The target is a DUF971 domain-containing protein from a Planctomycetota bacterium.

Target sequence: MKIKGSPVQVRPCPPSPAEAPPVTSTTPRTITKSDPTQLRIEWQDGHETVFRAVELRRLCPCARCIDEITGRALLDPATVPEDLTQTDVQLVGRYAISVRFSDGHDTGIYPYPMLREHDPAAS

Starting binder sequence: GPGGHSNLSPEEAAQLLWRFIRALLSGELAPMSEAELKRRFANFFRRYVRRDRLREFLRRLRAKARGLSEEERKHFEYHAWLFREAAREVMRQ

Modelled complex:
């Protein structure tokens, strides 16, 4: 599966035979990146999360961006360019994506539960 | 509680966790669910990693990953993230 220019299907786990109670899914169904300033994730529960590249960059969980011990942000969000794009997005196993950005930052590995938890539309 | 039950240095503890992660990456160990991995990492943290040495431990662990291929490093970073999540949960208890 490739994540370039077109919707790419992530192979979902089969749903239960009976419809389960509503539960927030952290299993992607589709990841779309045709607009390099945005990443769209449709989850198996039908919810859709849209990240701007700038938002993803500010959320980067790598040790250069987040204090490994406290979880405090080390990245000053004001230093992220407003015109940032994602120059590469790849699947990492069945549990994460890696993202390279136009500012040269390439150490971001984004686990799916983290992406669902930080949906910009959720409050 | 106090640091782990062993008196391993951060380097020695990092070597142990590194062996486990390498076995996952190589396929020597069967894949585990995220929940099971998180439980194992929490137990590892409690037993082998002192809270006041956690930063040095993580630095040593990451240093071992410098020889990985780009693809292998992505998987390593996922497991390192999960370990940090597990450790933070233990420290909050």
């Amino acid at each position: 599966m490739k994540i370039k220019g077109s919707p790419v299907q992530v192979r979902p786990c089969p749903p239960s035979p009976a419809e389960a109670p509503p539960v927030t899914s952290t299993t992607p169904r589709t990841i779309t990146k045709s607009d390099p300033t945005q990443l769209r994730i449709e989850w198996q529960d039908g919810h859709e999360t849209v990240f701007r590249a700038v938002e993803l960059r500010r959320l980067c969980p790598c040790a250069r961006c987040i204090d490994e011990i406290t979880g405090r942000a080390l990245l000053d969000p004001a230093t992220v360019p407003e015109d940032l794009t994602q120059t590469d997005v790849q699947l990492v196993g069945r549990y994460a994506i890696s993202v390279r950005f136009s500012d040269g930052h390439d150490t971001g590995i984004y686990p799916y539960p983290m992406l669902r938890e930080h949906d910009p539309a959720a409050s | 509680g106090p640091g782990g039950h062993s008196n391993l240095s951060p380097e020695e503890a990092a070597q142990l966790l590194w062996r486990f992660i390498r076995a996952l990456l190589s396929g020597e160990l069967a894949p585990m669910s995220e929940a099971e991995l998180k439980r194992r990492f929490a137990n590892f943290f409690r037993r082998y990693v002192r809270r006041d040495r956690l930063r040095e431990f993580l630095r040593r662990l990451r240093a071992k990953a410098r020889g990985l291929s780009e693809e292998e490093r992505k998987h390593f970073e996922y497991h390192a993230w999960l370990f940090r999540e597990a450790a933070r949960e233990v420290m909050r208890q």

Every structure and binding outcome described here is computed, and none is measured.

What does K74T/R84T do to the starting binder, the first baseline?

Prediction: Affinity is much lower. In the binder's fourth helix, K74 lies against target V92, S98 and I109 and hydrogen-bonds to S98. Threonine keeps V92 and I109 but loses S98, probably for lack of reach. Binder T84 still touches target E68, though without arginine's complementary charge. Either substitution could be responsible.

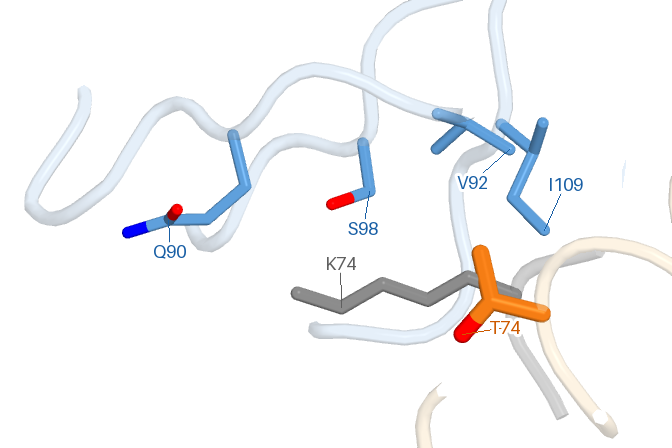
K74T near target Q90, V92, S98 and I109, with the old side chain gray, the new one orange and target residues blue. The close-ups each come from a single predicted structure, whose polar contacts are dashed; the description keeps to bonds found in a majority of the models.

How does L58R/K74F fare?

Prediction: The design scores far below the baseline and has no reliable binding pose. Binder L58, in the third helix, normally rests against target E68. Arginine adds length and charge there, while phenylalanine cannot make K74's hydrogen bond to target S98. Which matters more is unclear.

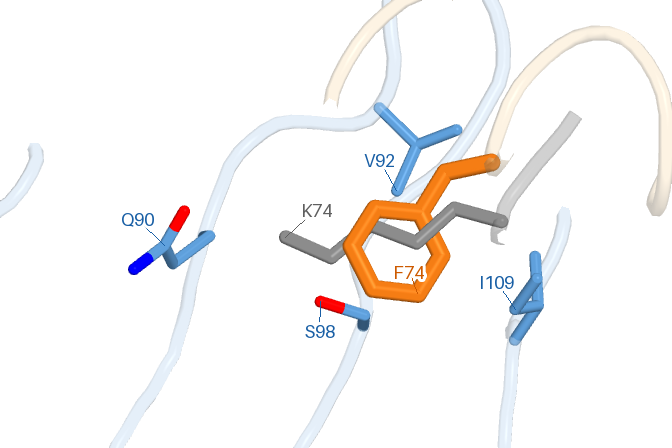
K74F beside target Q90, V92, S98 and I109.

What happens with R62S/Y78W?

Prediction: The modelled interface deteriorates sharply, leaving the binder's placement uncertain. Serine cannot form the salt bridge from binder R62 to target E68, and tryptophan may be too bulky where binder Y78 meets target Y95 and P111.

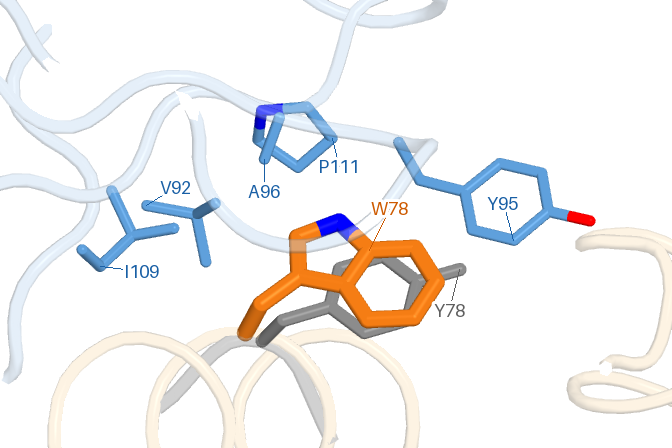
Y78W among target V92, Y95, A96, I109 and P111.

What is the effect of R55S/R62H?

Prediction: Affinity is lower. These third-helix arginines form salt bridges with a target loop, R55 to D67 and R62 to E68, and both bridges disappear. Binder S55 only grazes target I69, while H62 touches and hydrogen-bonds to E68. Binder E77 also ends up near the like-charged E68. Poorer charge pairing is a likely explanation.

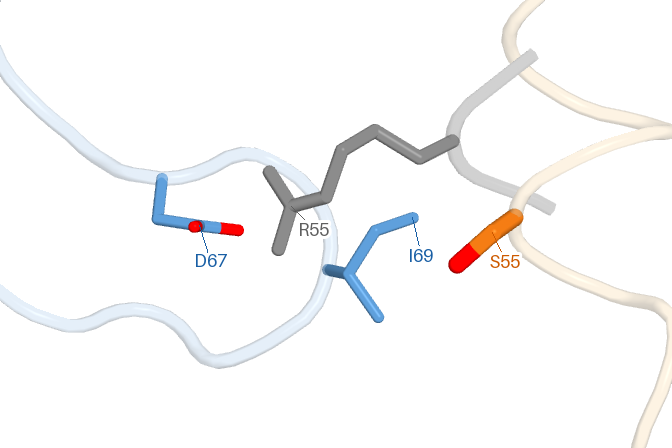
R55S next to target D67 and I69.

Where does Y78L/R88H leave the design?

Prediction: It falls far below the baseline. Binder L78 touches target Y95, A96 and I109 but gives up P111, and the hydrogen bonds from binder K74 to target S98 and binder H75 to target Y95 vanish. H88 keeps R88's bond to the backbone of target E68 and adds one to I69. The losses cluster around position 78, suggesting that its ring matters, though the substitutions are not separated.

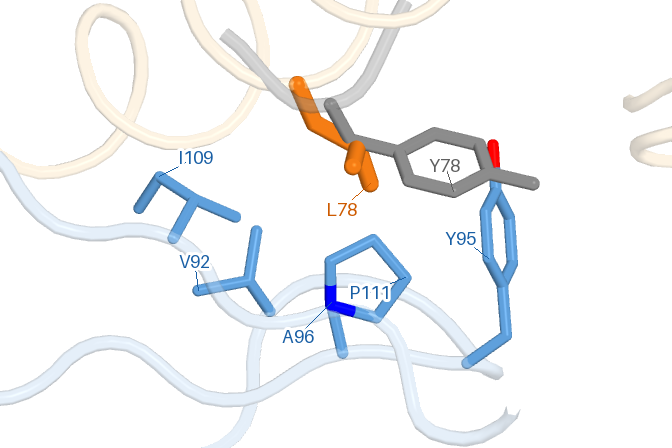
Y78L with target V92, Y95, A96, I109 and P111.

How does the binder respond to E71Y/R84Y?

Prediction: The pair is very harmful, and no dependable pose emerges. Binder E71 only brushes target L91, whereas R84 lies against target E68. Losing a positive charge beside that acid may be costly, as may fitting in either ring.

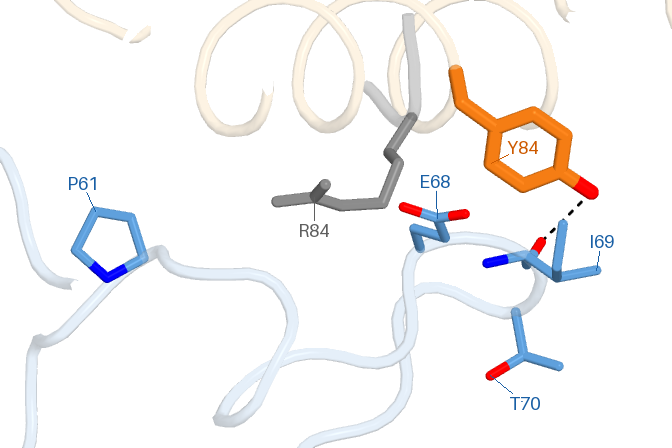
R84Y near target P61, E68, I69 and T70.

What comes of R55I/R84Q?

Prediction: Affinity drops steeply, and the complex cannot be modelled with confidence. Isoleucine might preserve binder R55's nonpolar contact with target I69, but not its salt bridge to D67. Glutamine removes another positive charge beside target E68, so this acidic loop plausibly lacks partners.

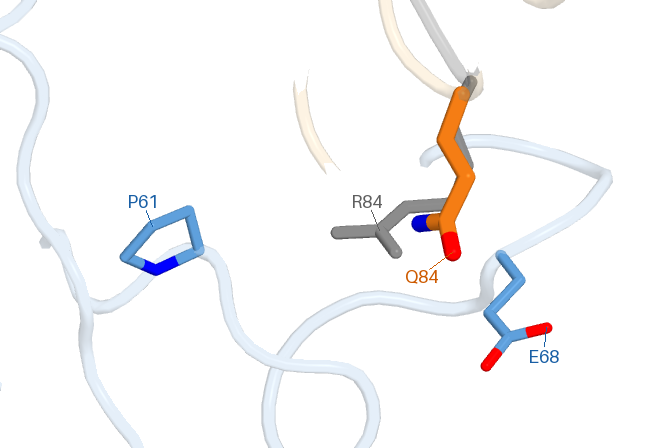
R84Q beside target P61 and E68.

What does Y78N do on its own?

Prediction: It is strongly harmful, with no trustworthy pose. Small, polar asparagine presumably cannot cover target Y95 and P111 as the binder's tyrosine does. Together with the leucine and tryptophan designs, this suggests a site suited to tyrosine's particular size and shape.

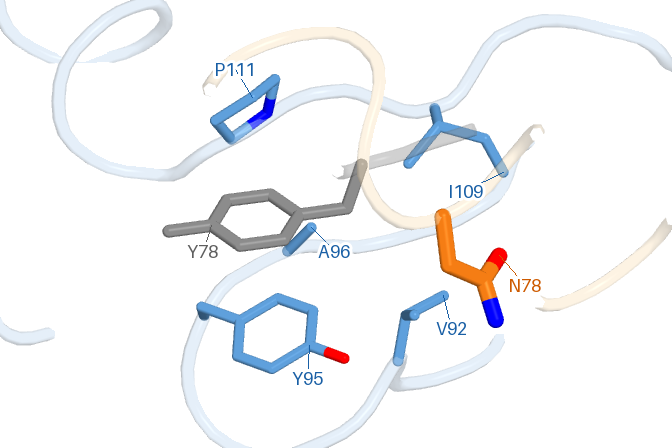
Y78N, laid onto the earlier design's pose, near target V92, Y95, A96, I109 and P111.

How does E77L/R84E compare with the baseline?

Prediction: It scores far below, without a settled binding position. Binder E77 rests against target I109, a contact that leucine might be expected to suit. Glutamate at binder position 84, however, could repel target E68. That is a plausible cause, though leucine cannot be cleared.

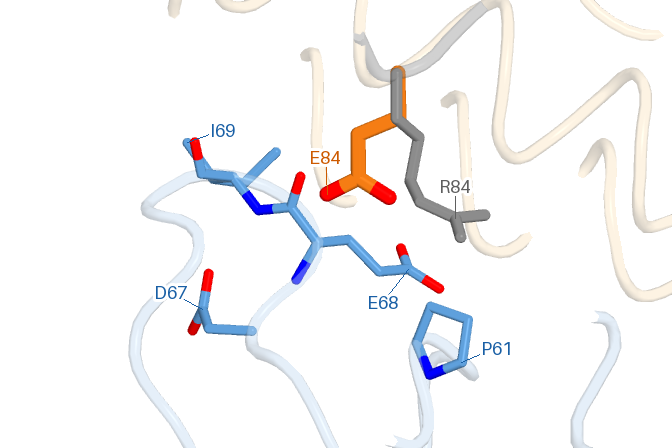
R84E, laid onto the earlier design's pose, near target P61, D67, E68 and I69.

What follows from K74V/H75L?

Prediction: The modelled interface deteriorates greatly, and the pose becomes unreliable. Both original binder residues touch target V92, and they also make hydrogen bonds, K74 to target S98 and H75 to target Y95. Valine and leucine offer only nonpolar surface, which appears insufficient here.

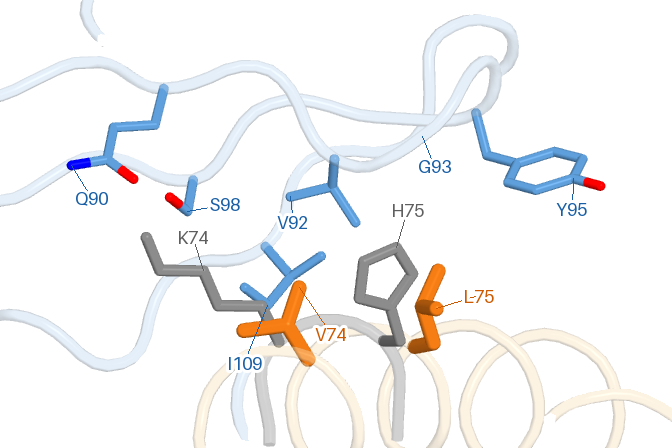
K74V/H75L beside target Q90, V92, G93, Y95, S98 and I109.

What difference does E11D make?

Prediction: Affinity is higher, and this design becomes the baseline. The substitution shortens an acidic side chain in the binder's first helix. Neither residue has a lasting contact with the target, so the contacts do not explain the gain.

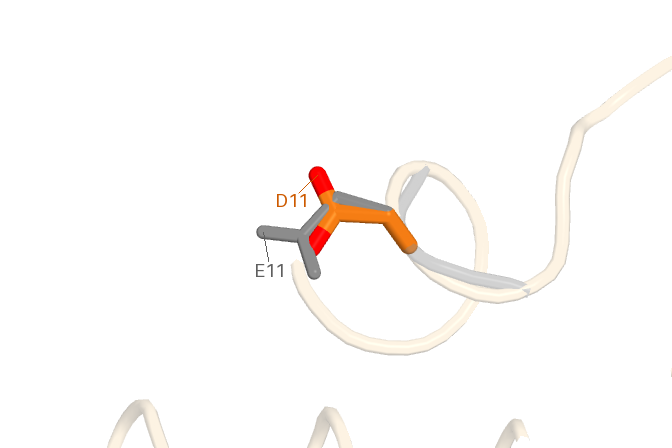
E11D, with the old binder laid onto the new pose and no target residue close enough to draw.

What about E34I/E70T?

Prediction: The pair is harmless but brings no gain, so the baseline stays. Binder E34, in the second helix, skims target P113, and binder E70, in the fourth, skims target R100. Neither replacement keeps a steady contact, suggesting that those light touches contribute little.

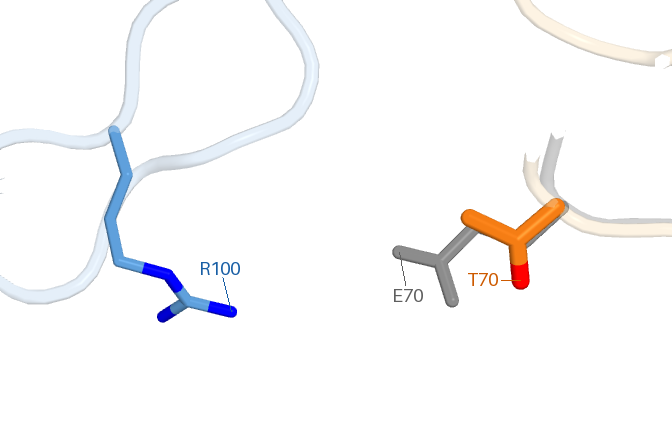
E70T near target R100.

How does E34Y/L54A turn out?

Prediction: The modelled interface improves, and both substitutions join the baseline. Binder Y34 settles against target P113, and aromatic rings often pair well with proline. Alanine at binder position 54 gives up most of leucine's contact with target I69, while binder R88 gains contacts with target I69 and G71. The tyrosine is an appealing explanation, but it is never tested alone.

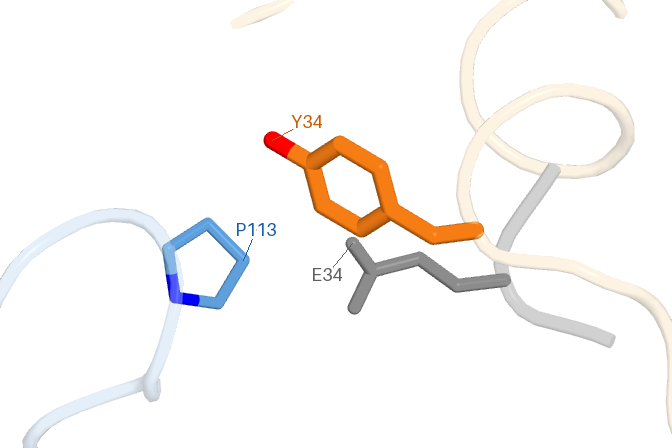
E34Y beside target P113.

Does Q15E change anything?

Prediction: Affinity is essentially unchanged, and the substitution is not kept. It adds a negative charge to the binder's first helix, where neither side chain steadily touches the target.

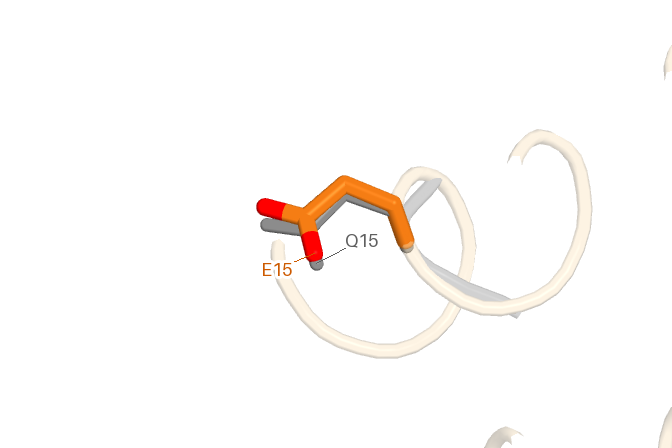
Q15E, with no target residue close enough to draw.

What is the result of N7G/R60E?

Prediction: The design scores about level with the baseline, which remains in place. Binder N7 lies in a loop and R60 in the third helix, and neither position engages the target before or after. That may be why extra flexibility and a reversed charge are tolerated.

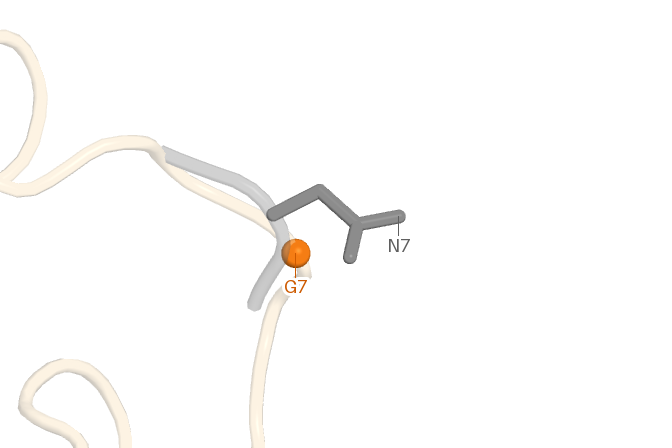
N7G, with no target residue near enough to show.

How does A80L/L82V perform?

Prediction: It scores above the baseline and replaces it. In the binder's fourth helix, L80 just reaches target E68, while position 82 makes no steady target contact as either residue. Binder R88 loses its hydrogen bond to the backbone of target E68 and its close contacts with I69 and G71. These changes do not account for the improvement.

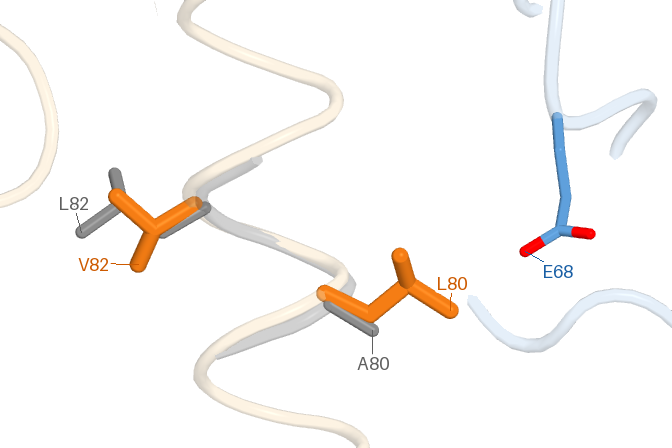
A80L/L82V with target E68.

What does W81Y/R88Q do?

Prediction: It is harmless, with no clear benefit, and is not carried forward. Binder Y81 keeps tryptophan's contacts with target P111 and M114 and adds P61. Binder Q88 hydrogen-bonds to the backbone of target E68, which arginine only brushes in this baseline. Either aromatic ring seems acceptable at position 81.

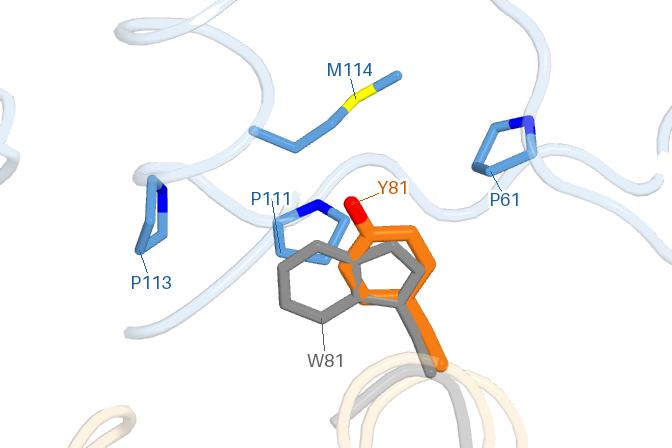
W81Y among target P61, P111, P113 and M114.

What happens with R62Q/R88L?

Prediction: Affinity is lower, so the baseline stands. Binder Q62 trades the salt bridge with target E68 for a hydrogen bond, and L88 loses arginine's faint contacts with the same loop. As with H62, a hydrogen bond seems a poor replacement for the charge pair, although L88 may share the blame.

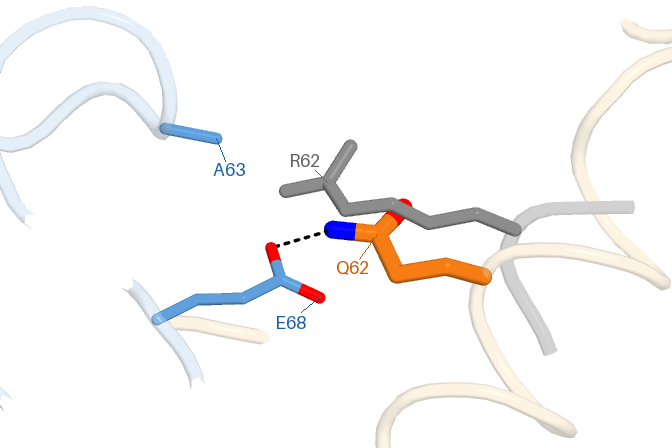
R62Q near target A63 and E68.

Which design is best overall?

Prediction: The binder carrying E11D/E34Y/L54A/A80L/L82V scores far above the start and has a confidently modelled interface.

Final binder sequence: GPGGHSNLSPDEAAQLLWRFIRALLSGELAPMSYAELKRRFANFFRRYVRRDRAREFLRRLRAKARGLSEEERKHFEYHLWVFREAAREVMRQ

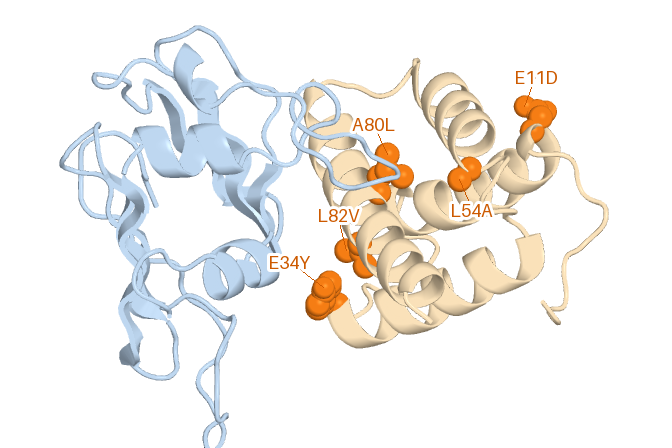
The whole final complex, with the target pale blue, the binder pale orange and side chains that differ from the start as orange spheres.

What does this target want from a binder?

The predictions favor long, positively charged side chains facing the target's acidic loop. In the final model, binder R55 pairs with target D67, and R62 and R84 pair with E68, while binder L58 lies against target E68 and I69. Every design replacing one of these arginines scores lower, though each also carries another substitution.

On the neighbouring target strands, the predictions favor nonpolar contact combined with hydrogen bonding. Binder K74 spans target V92, S98 and I109, with its hydrogen bond now going to Q90. Binder H75 bonds to target Y95, and binder E77 rests on target I109. Aromatic rings suit the target's prolines: binder Y78 against Y95 and P111, tryptophan or tyrosine at 81 against P111 and M114, and probably Y34 against P113.

The predictions argue against replacing binder Y78, putting short or purely nonpolar residues at 74, and removing or reversing the positive charges at 55, 62 and 84. The computed gains come from the rim of the interface or beyond it, with these central residues left intact.